Researcher: The target is an HTH merR-type domain-containing protein from Planctomycetota: MSEKSKLAPIGAAAKKAGVSRQSLQYYLMVGLLEPTEITPTGRRLFDQKCIERIKIIKKLNKSGYPLRAIRELFMEGRGELKGDNL

The starting binder is a nanobody: EVQLVESGGGLVQPGRSLTLSCAASGFTIRGRIMGWYRQAPGKQRELVAAILVVLIDYADSVKGRFTISRDNAKNSIYLQMNSLRPEDTALYYCARFLEYTWSSDNFYWGQGTQVTVSS

Structure prediction before any mutation:
């Protein structure tokens, strides 16, 4: 069984998460998530955990959080804001 | 240092209620998925409930009976458990998710608090 059978390219990942490709590209550009893997040819691949993260970003955005606020929330949670430790 | 301290477990009769608390220190819970897992003897640890600000996810077996909540000022999460059943008997763990996904397998755990539901 191939570990890579669960990886989806950006178009399929966006479809599975219920967002446009443009939205997913923008989430990546602003640093809300990273791909699971980047192939030697530069293709971005996403596992189910990434797809669930995309769905979380979508739900937060729809509930009234601009993407900037979601990014700040994630940075705060990882301890990347003033006063935090990792 | 990161610490999670669970409390509120005990022995209760079926149909009764308990409130579990988890006090966190060493990090701010606001920006983190936090949750409750439970492990019954001989079973794998399973998700009960998880929360990220306004987003909440429950296991099907507890929907309508259990409520997760958070108090950012006290840096704590809670689990209100109503209509308890013997099947809810387990060691309940507070979890700090290390990933932003409901199906994470990477956590910081507390020590757990025992809930026993029996006649």
């Amino acid at each position: 069984m191939s570990e890579k059978s669960k990886l989806a390219p950006i178009g399929a990942a966006a479809k599975k998460a219920g967002v446009s490709r443009q939205s997913l590209q923008y989430y990546l550009m602003v640093g809300l998530l990273e791909p699971t893997e980047i192939t030697p040819t530069g293709r971005r691949l996403f596992d189910q955990k990434c797809i669930e993260r995309i769905k979380i970003i979508k739900k937060l955005n729809k509930s009234g959080y601009p993407l900037r606020a979601i990014r700040e929330l994630f940075m705060e949670g990882r301890g990347e804001l003033k006063g935090d430790n990792l | 240092e990161v610490q999670l301290v669970e409390s509120g477990g005990g022995l209760v009769q079926p149909g009764r209620s308990l409130t579990l608390s988890c006090a966190a220190s060493g990090f701010t819970i606001r920006g983190r998925i936090m949750g409750w897992y439970r492990q019954a003897p001989g079973k794998q640890r399973e998700l009960v409930a998880a929360i990220l600000v306004v987003l909440i996810d429950y296991a099907d077996s507890v929907k309508g009976r259990f409520t997760i909540s958070r108090d950012n000022a006290k840096n704590s999460i809670y689990l209100q458990m109503n209509s308890l059943r013997p099947e809810d008997t387990a060691l309940y763990y507070c979890a700090r998710f290390l990933e932003y996904t409901w199906s994470s397998d990477n956590f910081y755990w507390g020590q757990g608090t025992q809930v026993t539901v029996s006649s």

How does it sit?

Modeller: Every structure and binding change here is a computer prediction, not a measurement. Numbering runs sequentially along each chain, without an antibody scheme. The nanobody covers a mostly helical surface. Its CDR1 loop reaches target L73, E76 and G77, while V53 and L55 in CDR2 lie against target I56, K59, L60, Y65 and L73. CDR3 sets aromatic rings against target R53, I56 and F74 and makes polar contacts with target K49 and E52.

Researcher: Binder L52 grazes target I56, L60, L73 and F74, and S103 hydrogen-bonds to target E52. Can L52Y+S103P out-bind the starting design?

Modeller: No, it is predicted to fall far short, with no reliable placement. Proline lacks both serine's hydroxyl and its backbone NH, and tyrosine may crowd the hydrophobic surface.

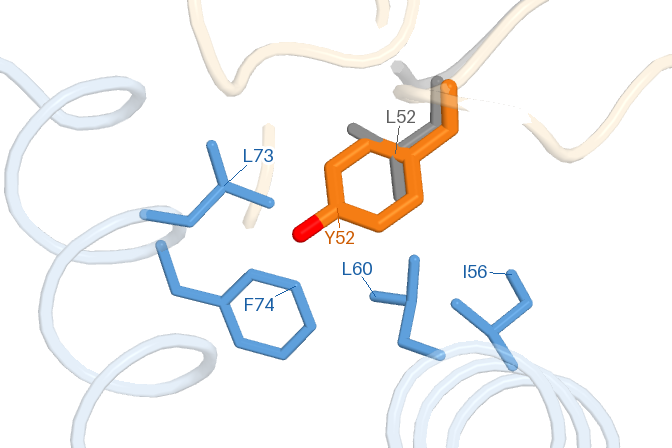
L52Y overlaid on the parent pose, with the old side chain gray, the new one orange, and target I56, L60, L73 and F74 blue. These views use one predicted model apiece and draw its polar contacts as dashes; some don't hold up in repeat predictions, and the text doesn't count them.

Researcher: Binder E99 forms a salt bridge with target K49, while Y100 rests against target R53 and F74, hydrogen-bonding to the latter's backbone. Does E99W+Y100V sacrifice binding strength?

Modeller: Yes, much of the predicted strength goes, and the pose is uncertain. Losing the charge pair, the ring or both could be responsible.

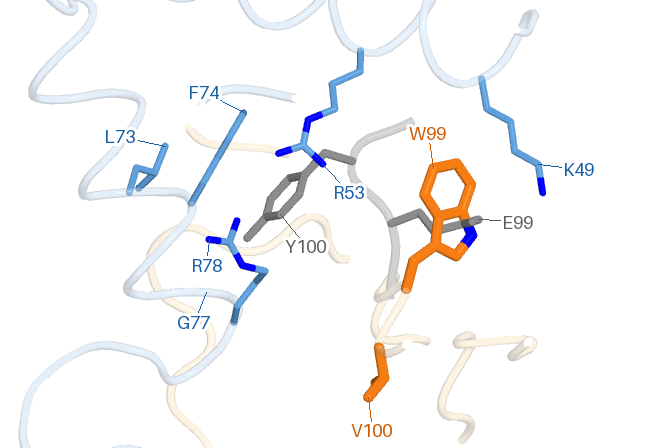
E99W+Y100V overlaid on the parent pose, near target K49, R53 and F74.

Researcher: What would you expect from G31E+E99Y? Binder G31 skims target L73, F74 and G77, and E99 pairs with target K49.

Modeller: Expect much weaker binding, with no dependable pose. Glutamate may fit poorly where glycine needs so little room, and tyrosine cannot keep the salt bridge.

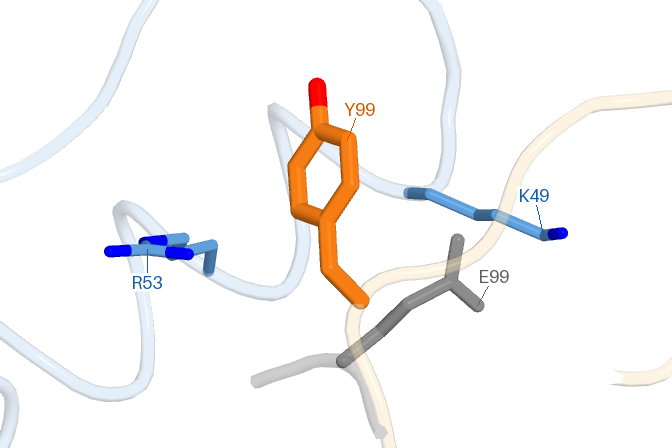
E99Y overlaid on the parent pose, near target K49 and R53.

Researcher: Binder V53 leans on target Y65 and L73; T101 touches target K49 and hydrogen-bonds to target E52. Should V53I+T101N keep, gain or lose binding?

Modeller: It is likely to lose a great deal. No clear arrangement emerges to explain why, though even modest changes of shape may matter at these positions.

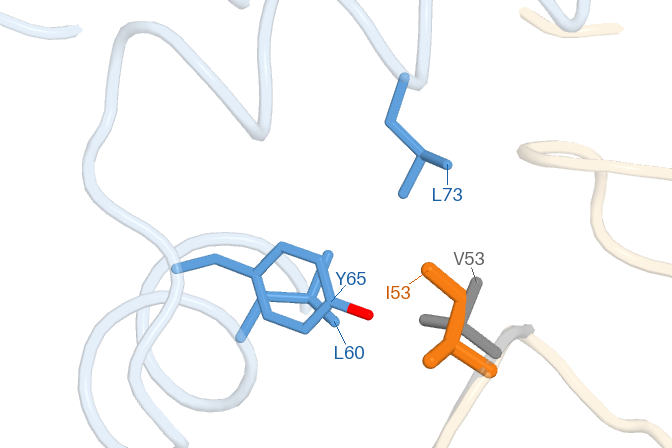
V53I overlaid on the parent pose, near target L60, Y65 and L73.

Researcher: Binder L52 borders the target's hydrophobic patch, and V54 brushes target S63. Tell me plainly whether L52W+V54N helps or harms.

Modeller: It harms predicted binding severely, leaving the contacts uncertain. Tryptophan may be too bulky here, although the polar asparagine could contribute.

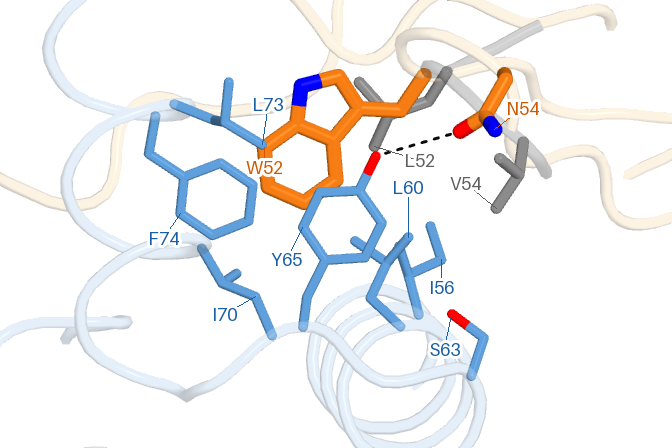
L52W+V54N with target I56, L60, S63 and Y65.

Researcher: Binder R32 hydrogen-bonds to target G77's backbone, and Y100 lies against target R53 and F74. Does R32N+Y100E make a weaker binder?

Modeller: Yes, far weaker in the prediction, with no convincing fit. Glutamate is probably a poor substitute for a ring beside target F74, but this round cannot separate the edits.

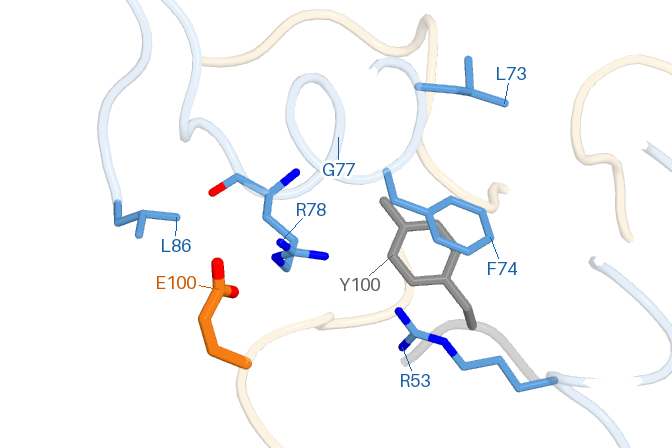
Y100E overlaid on the parent pose, near target R53, L73 and F74.

Researcher: Y100W+T101S changes that same binder ring and the threonine touching target K49 and E52. Can it out-bind the parent sequence?

Modeller: Yes, it is predicted to, and it becomes the parent sequence. The pose shifts. W100 gives up tyrosine's hydrogen bond but contacts target R53, I56, L60, I70, L73 and F74, while S101 keeps the bond to target E52. Binder R32 now meets target R78, bringing positive charges together. The broader ring, the smaller serine or both may improve the fit.

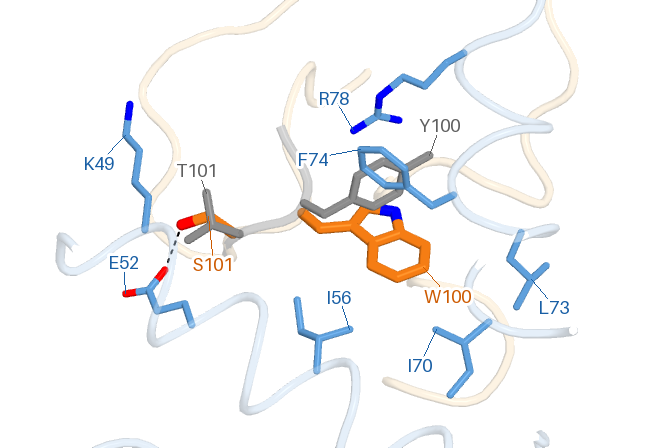
Y100W+T101S with target K49, E52, I56, I70, L73 and F74.

Researcher: Binder F27 has no consistent target contact, whereas V53 meets target Y65 and L73. Does F27H+V53T sacrifice strength?

Modeller: Yes, modelled binding drops sharply and the placement is doubtful. Threonine brings a hydroxyl to a hydrophobic contact, which may be costly, and histidine could disturb CDR1's shape.

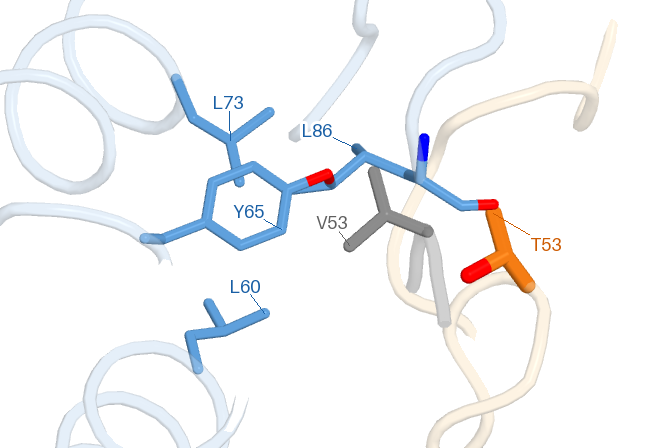
V53T with target L60, Y65 and L73.

Researcher: Binder W100 spans the hydrophobic patch; W102 rests on target I56, its backbone hydrogen-bonding to target E52. What would you expect from W100V+W102N?

Modeller: Expect far weaker binding, without a trustworthy pose. Removing both large rings probably leaves too little nonpolar surface to bury.

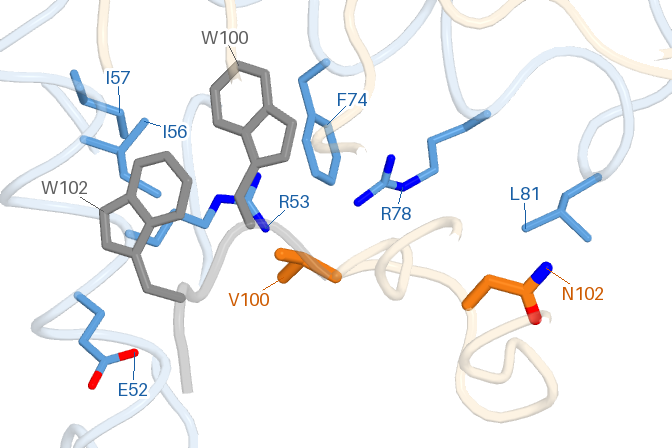
W100V+W102N overlaid on the parent pose, near target E52, R53, I56 and F74.

Researcher: Binder V53 touches target Y65 and L73, while D57 has no regular partner. Is V53L+D57E expected to keep, gain or lose binding?

Modeller: It is likely to gain, and both edits enter the parent sequence. L53 keeps valine's contacts and adds target L60, while E57 just reaches target K59. Leucine's longer nonpolar reach is a plausible reason, though it is not isolated here.

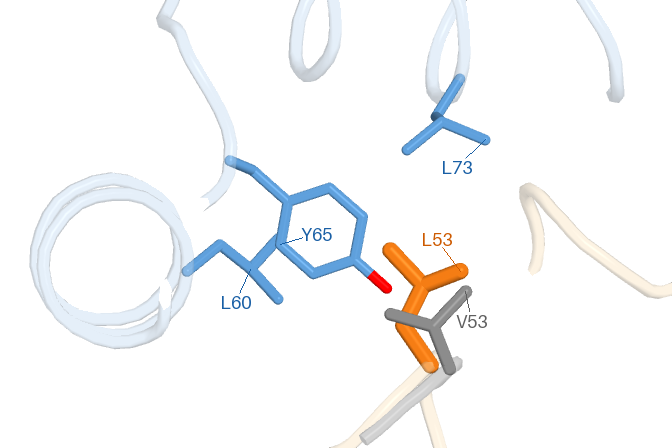
V53L with target L60, Y65 and L73.

Researcher: Binder L52 now sits against target I56, which W100 also covers along with the surrounding patch. Does L52M+W100H help or harm?

Modeller: It greatly harms computed binding, and no pose is convincing. Histidine is aromatic but smaller and more polar, so it may cover the patch badly. Methionine's share is unknown.

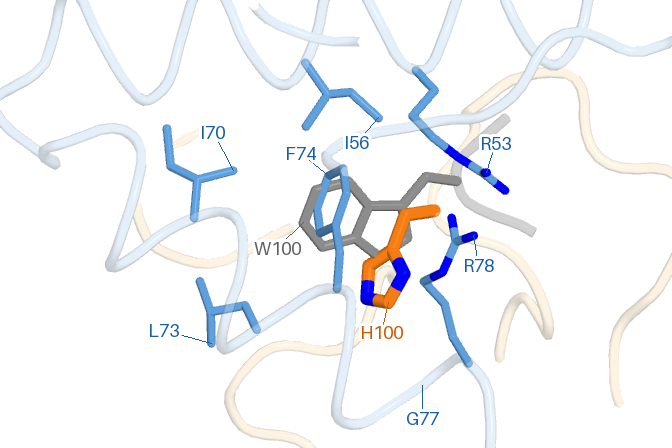
W100H with target R53, I56, I70, L73 and F74.

Researcher: Binder L53 contacts target L60, Y65 and L73; S101 contacts target K49 and hydrogen-bonds to target E52. Is L53V+S101D a weaker binder?

Modeller: Yes, it is predicted to be much weaker, with its position unresolved. Earlier parents accommodate valine, so suspicion falls on aspartate, whose short side chain may hold a negative charge against target E52.

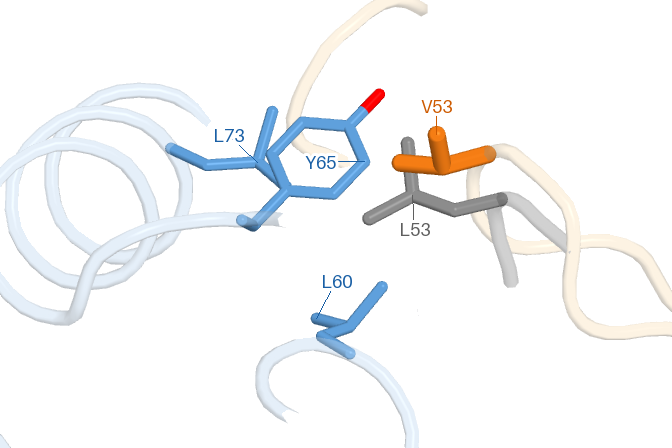
L53V with target L60, Y65 and L73.

Researcher: Binder S101 bonds to target E52, and D105 forms a salt bridge with target K49. Can S101E+D105E out-bind the parent sequence?

Modeller: No, its predicted binding falls short. E101 still touches target K49, and both it and binder E99 form salt bridges with target R53. However, position 101 loses its bond to target E52, and E105 only grazes target K49. The new charge pairs apparently fail to compensate.

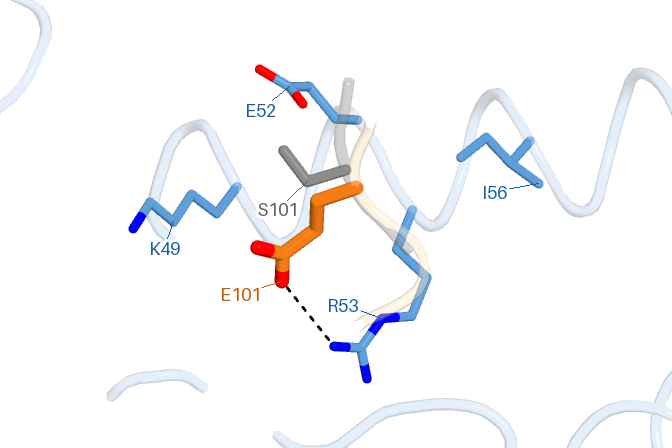
S101E with target K49, E52, R53 and I56.

Researcher: Binder F27 now brushes target E80, and W100 covers target R53 and the hydrophobic patch. Does F27K+W100Y sacrifice strength?

Modeller: No, predicted strength is roughly preserved, and the parent sequence stays. Y100 lies against target R53 and F74 and hydrogen-bonds to both backbones, while K27 skims target R78, G79 and L81. Those hydrogen bonds may make up for tyrosine's narrower coverage.

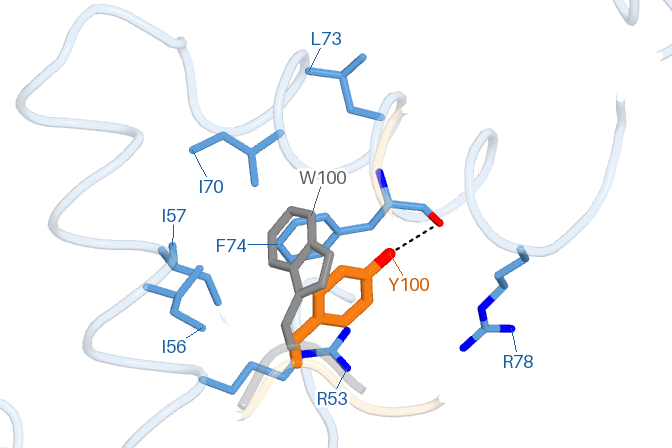
W100Y with target R53, I56, L73 and F74.

Researcher: Binder R30 touches target L73 and forms a salt bridge with target E76, as D105 does with target K49. What would you expect from R30Y+D105Y?

Modeller: Expect weaker binding. Y30 retains only target L73, and Y105 finds no lasting partner. Both salt bridges disappear, which may explain the decline, though they need not matter equally.

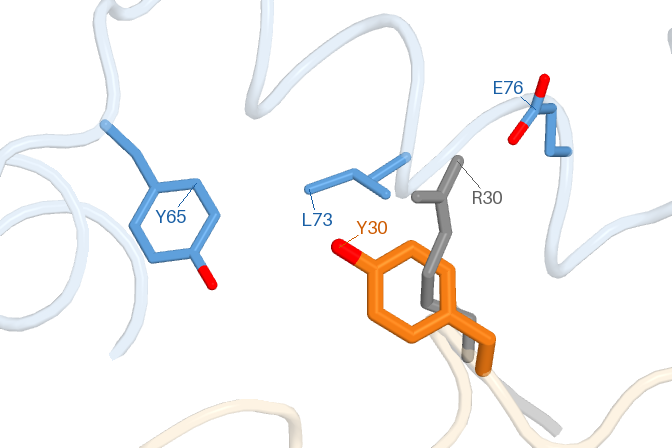
R30Y with target Y65, L73 and E76.

Researcher: Binder L52 and W102 both lean on target I56, and W102's backbone bonds to target E52. Should L52Y+W102M keep, gain or lose binding?

Modeller: It is likely to lose heavily, with no secure placement. A ring at binder position 52 again accompanies a large loss, suggesting crowding, but removing the tryptophan could also matter.

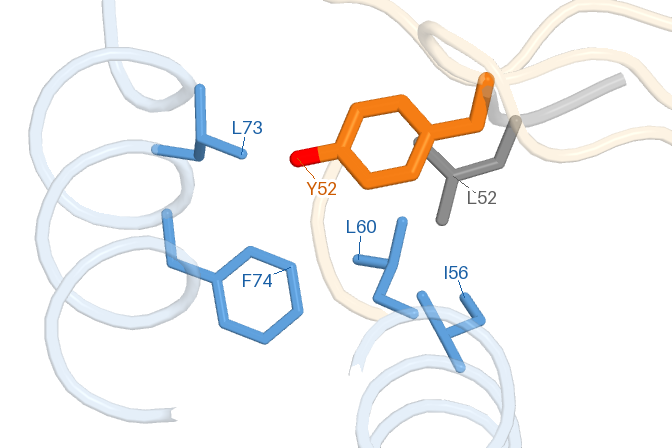
L52Y with target I56, L60, L73 and F74.

Researcher: Binder R32 bonds to target G77's backbone and lies against target R78, while D105 pairs with target K49. Plainly, does R32I+D105Q help or harm?

Modeller: Neither, really, in the prediction, so the parent sequence stands. I32 touches target G77, whose backbone now bonds to binder R96, and Q105 makes no persistent contact. Relief of repulsion near target R78 may offset the lost salt bridge, or that bridge may matter little.

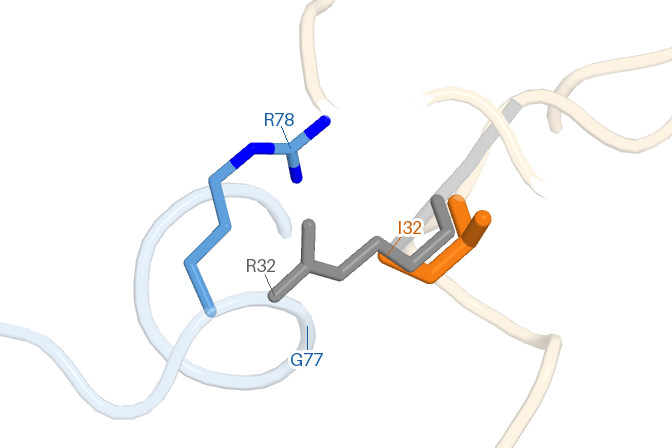
R32I with target G77 and R78.

Researcher: Binder R32 contacts target G77 and R78, and L98 only just reaches the latter. Does R32Y+L98Y make a weaker binder?

Modeller: No, it is predicted to be stronger, and it becomes the parent sequence. Y32 keeps both contacts and the hydrogen bond to target G77, while Y98's backbone bonds to target R78. Keeping that fit without neighbouring positive charges may help, as may the added bond.

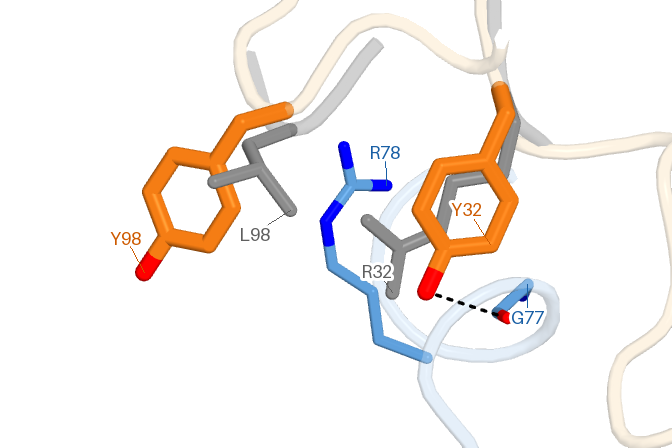
R32Y+L98Y with target G77 and R78.

Researcher: Binder E99 pairs with target K49, and W100 still spans the hydrophobic patch. Can E99L+W100L out-bind the parent sequence?

Modeller: No, modelled binding falls far short, and the contacts cannot be trusted. Leucine probably cannot replace a broad, flat ring, and the charge pair goes too.

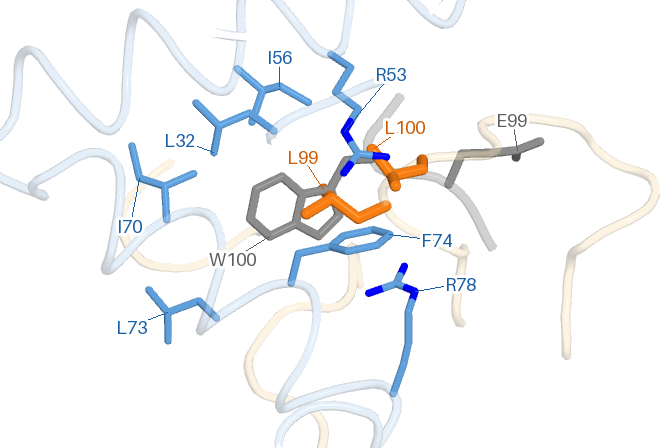
E99L+W100L overlaid on the parent pose, near target R53, I56, I70 and F74.

Researcher: Which design comes out best overall?

Modeller: The one carrying R32Y+V53L+D57E+L98Y+Y100W+T101S: EVQLVESGGGLVQPGRSLTLSCAASGFTIRGYIMGWYRQAPGKQRELVAAILLVLIEYADSVKGRFTISRDNAKNSIYLQMNSLRPEDTALYYCARFYEWSWSSDNFYWGQGTQVTVSS

Its predicted binding is far better than the starting design's, with moderate confidence in the interface.

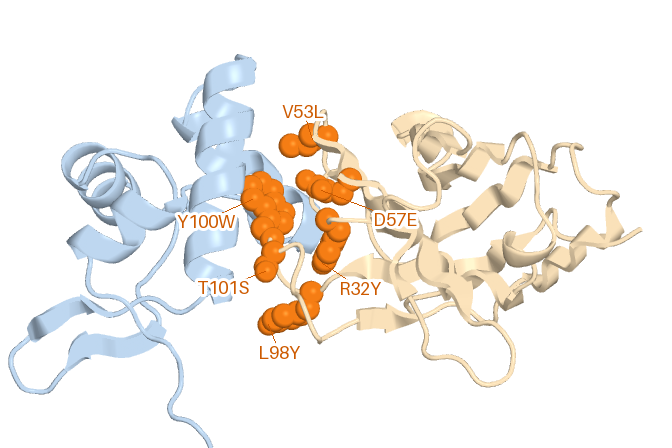
The whole final complex, with the target pale blue, the binder pale orange and side chains that differ from the start as orange spheres.

Researcher: What does this target want from a binder?

Modeller: The predictions favor a hydrophobic centre with polar contacts around it. Binder position 100 suits a large aromatic: tryptophan covers target I56, L60, I70, L73 and F74, though a variant with tyrosine does about as well. Binder L53, L55 and W102 extend that cover across target I56, L60 and Y65.

Around the centre, they favor small hydroxyl side chains at binder 101 and 103 for target E52, arginine at 30 for target E76, and glutamate at 99 for target K49. Binder tyrosines at 32 and 98 together suit target G77 and R78, while the salt bridge from binder D105 looks more dispensable.

In the binder, they disfavor rings at 52, smaller or charged residues at 100, acids at 101, proline at 103 and loss of W102. Position 53 appears sensitive to shape as well as polarity, since the isoleucine and threonine variants both fare badly. Every round pairs its edits, so each preference at a single position remains an inference.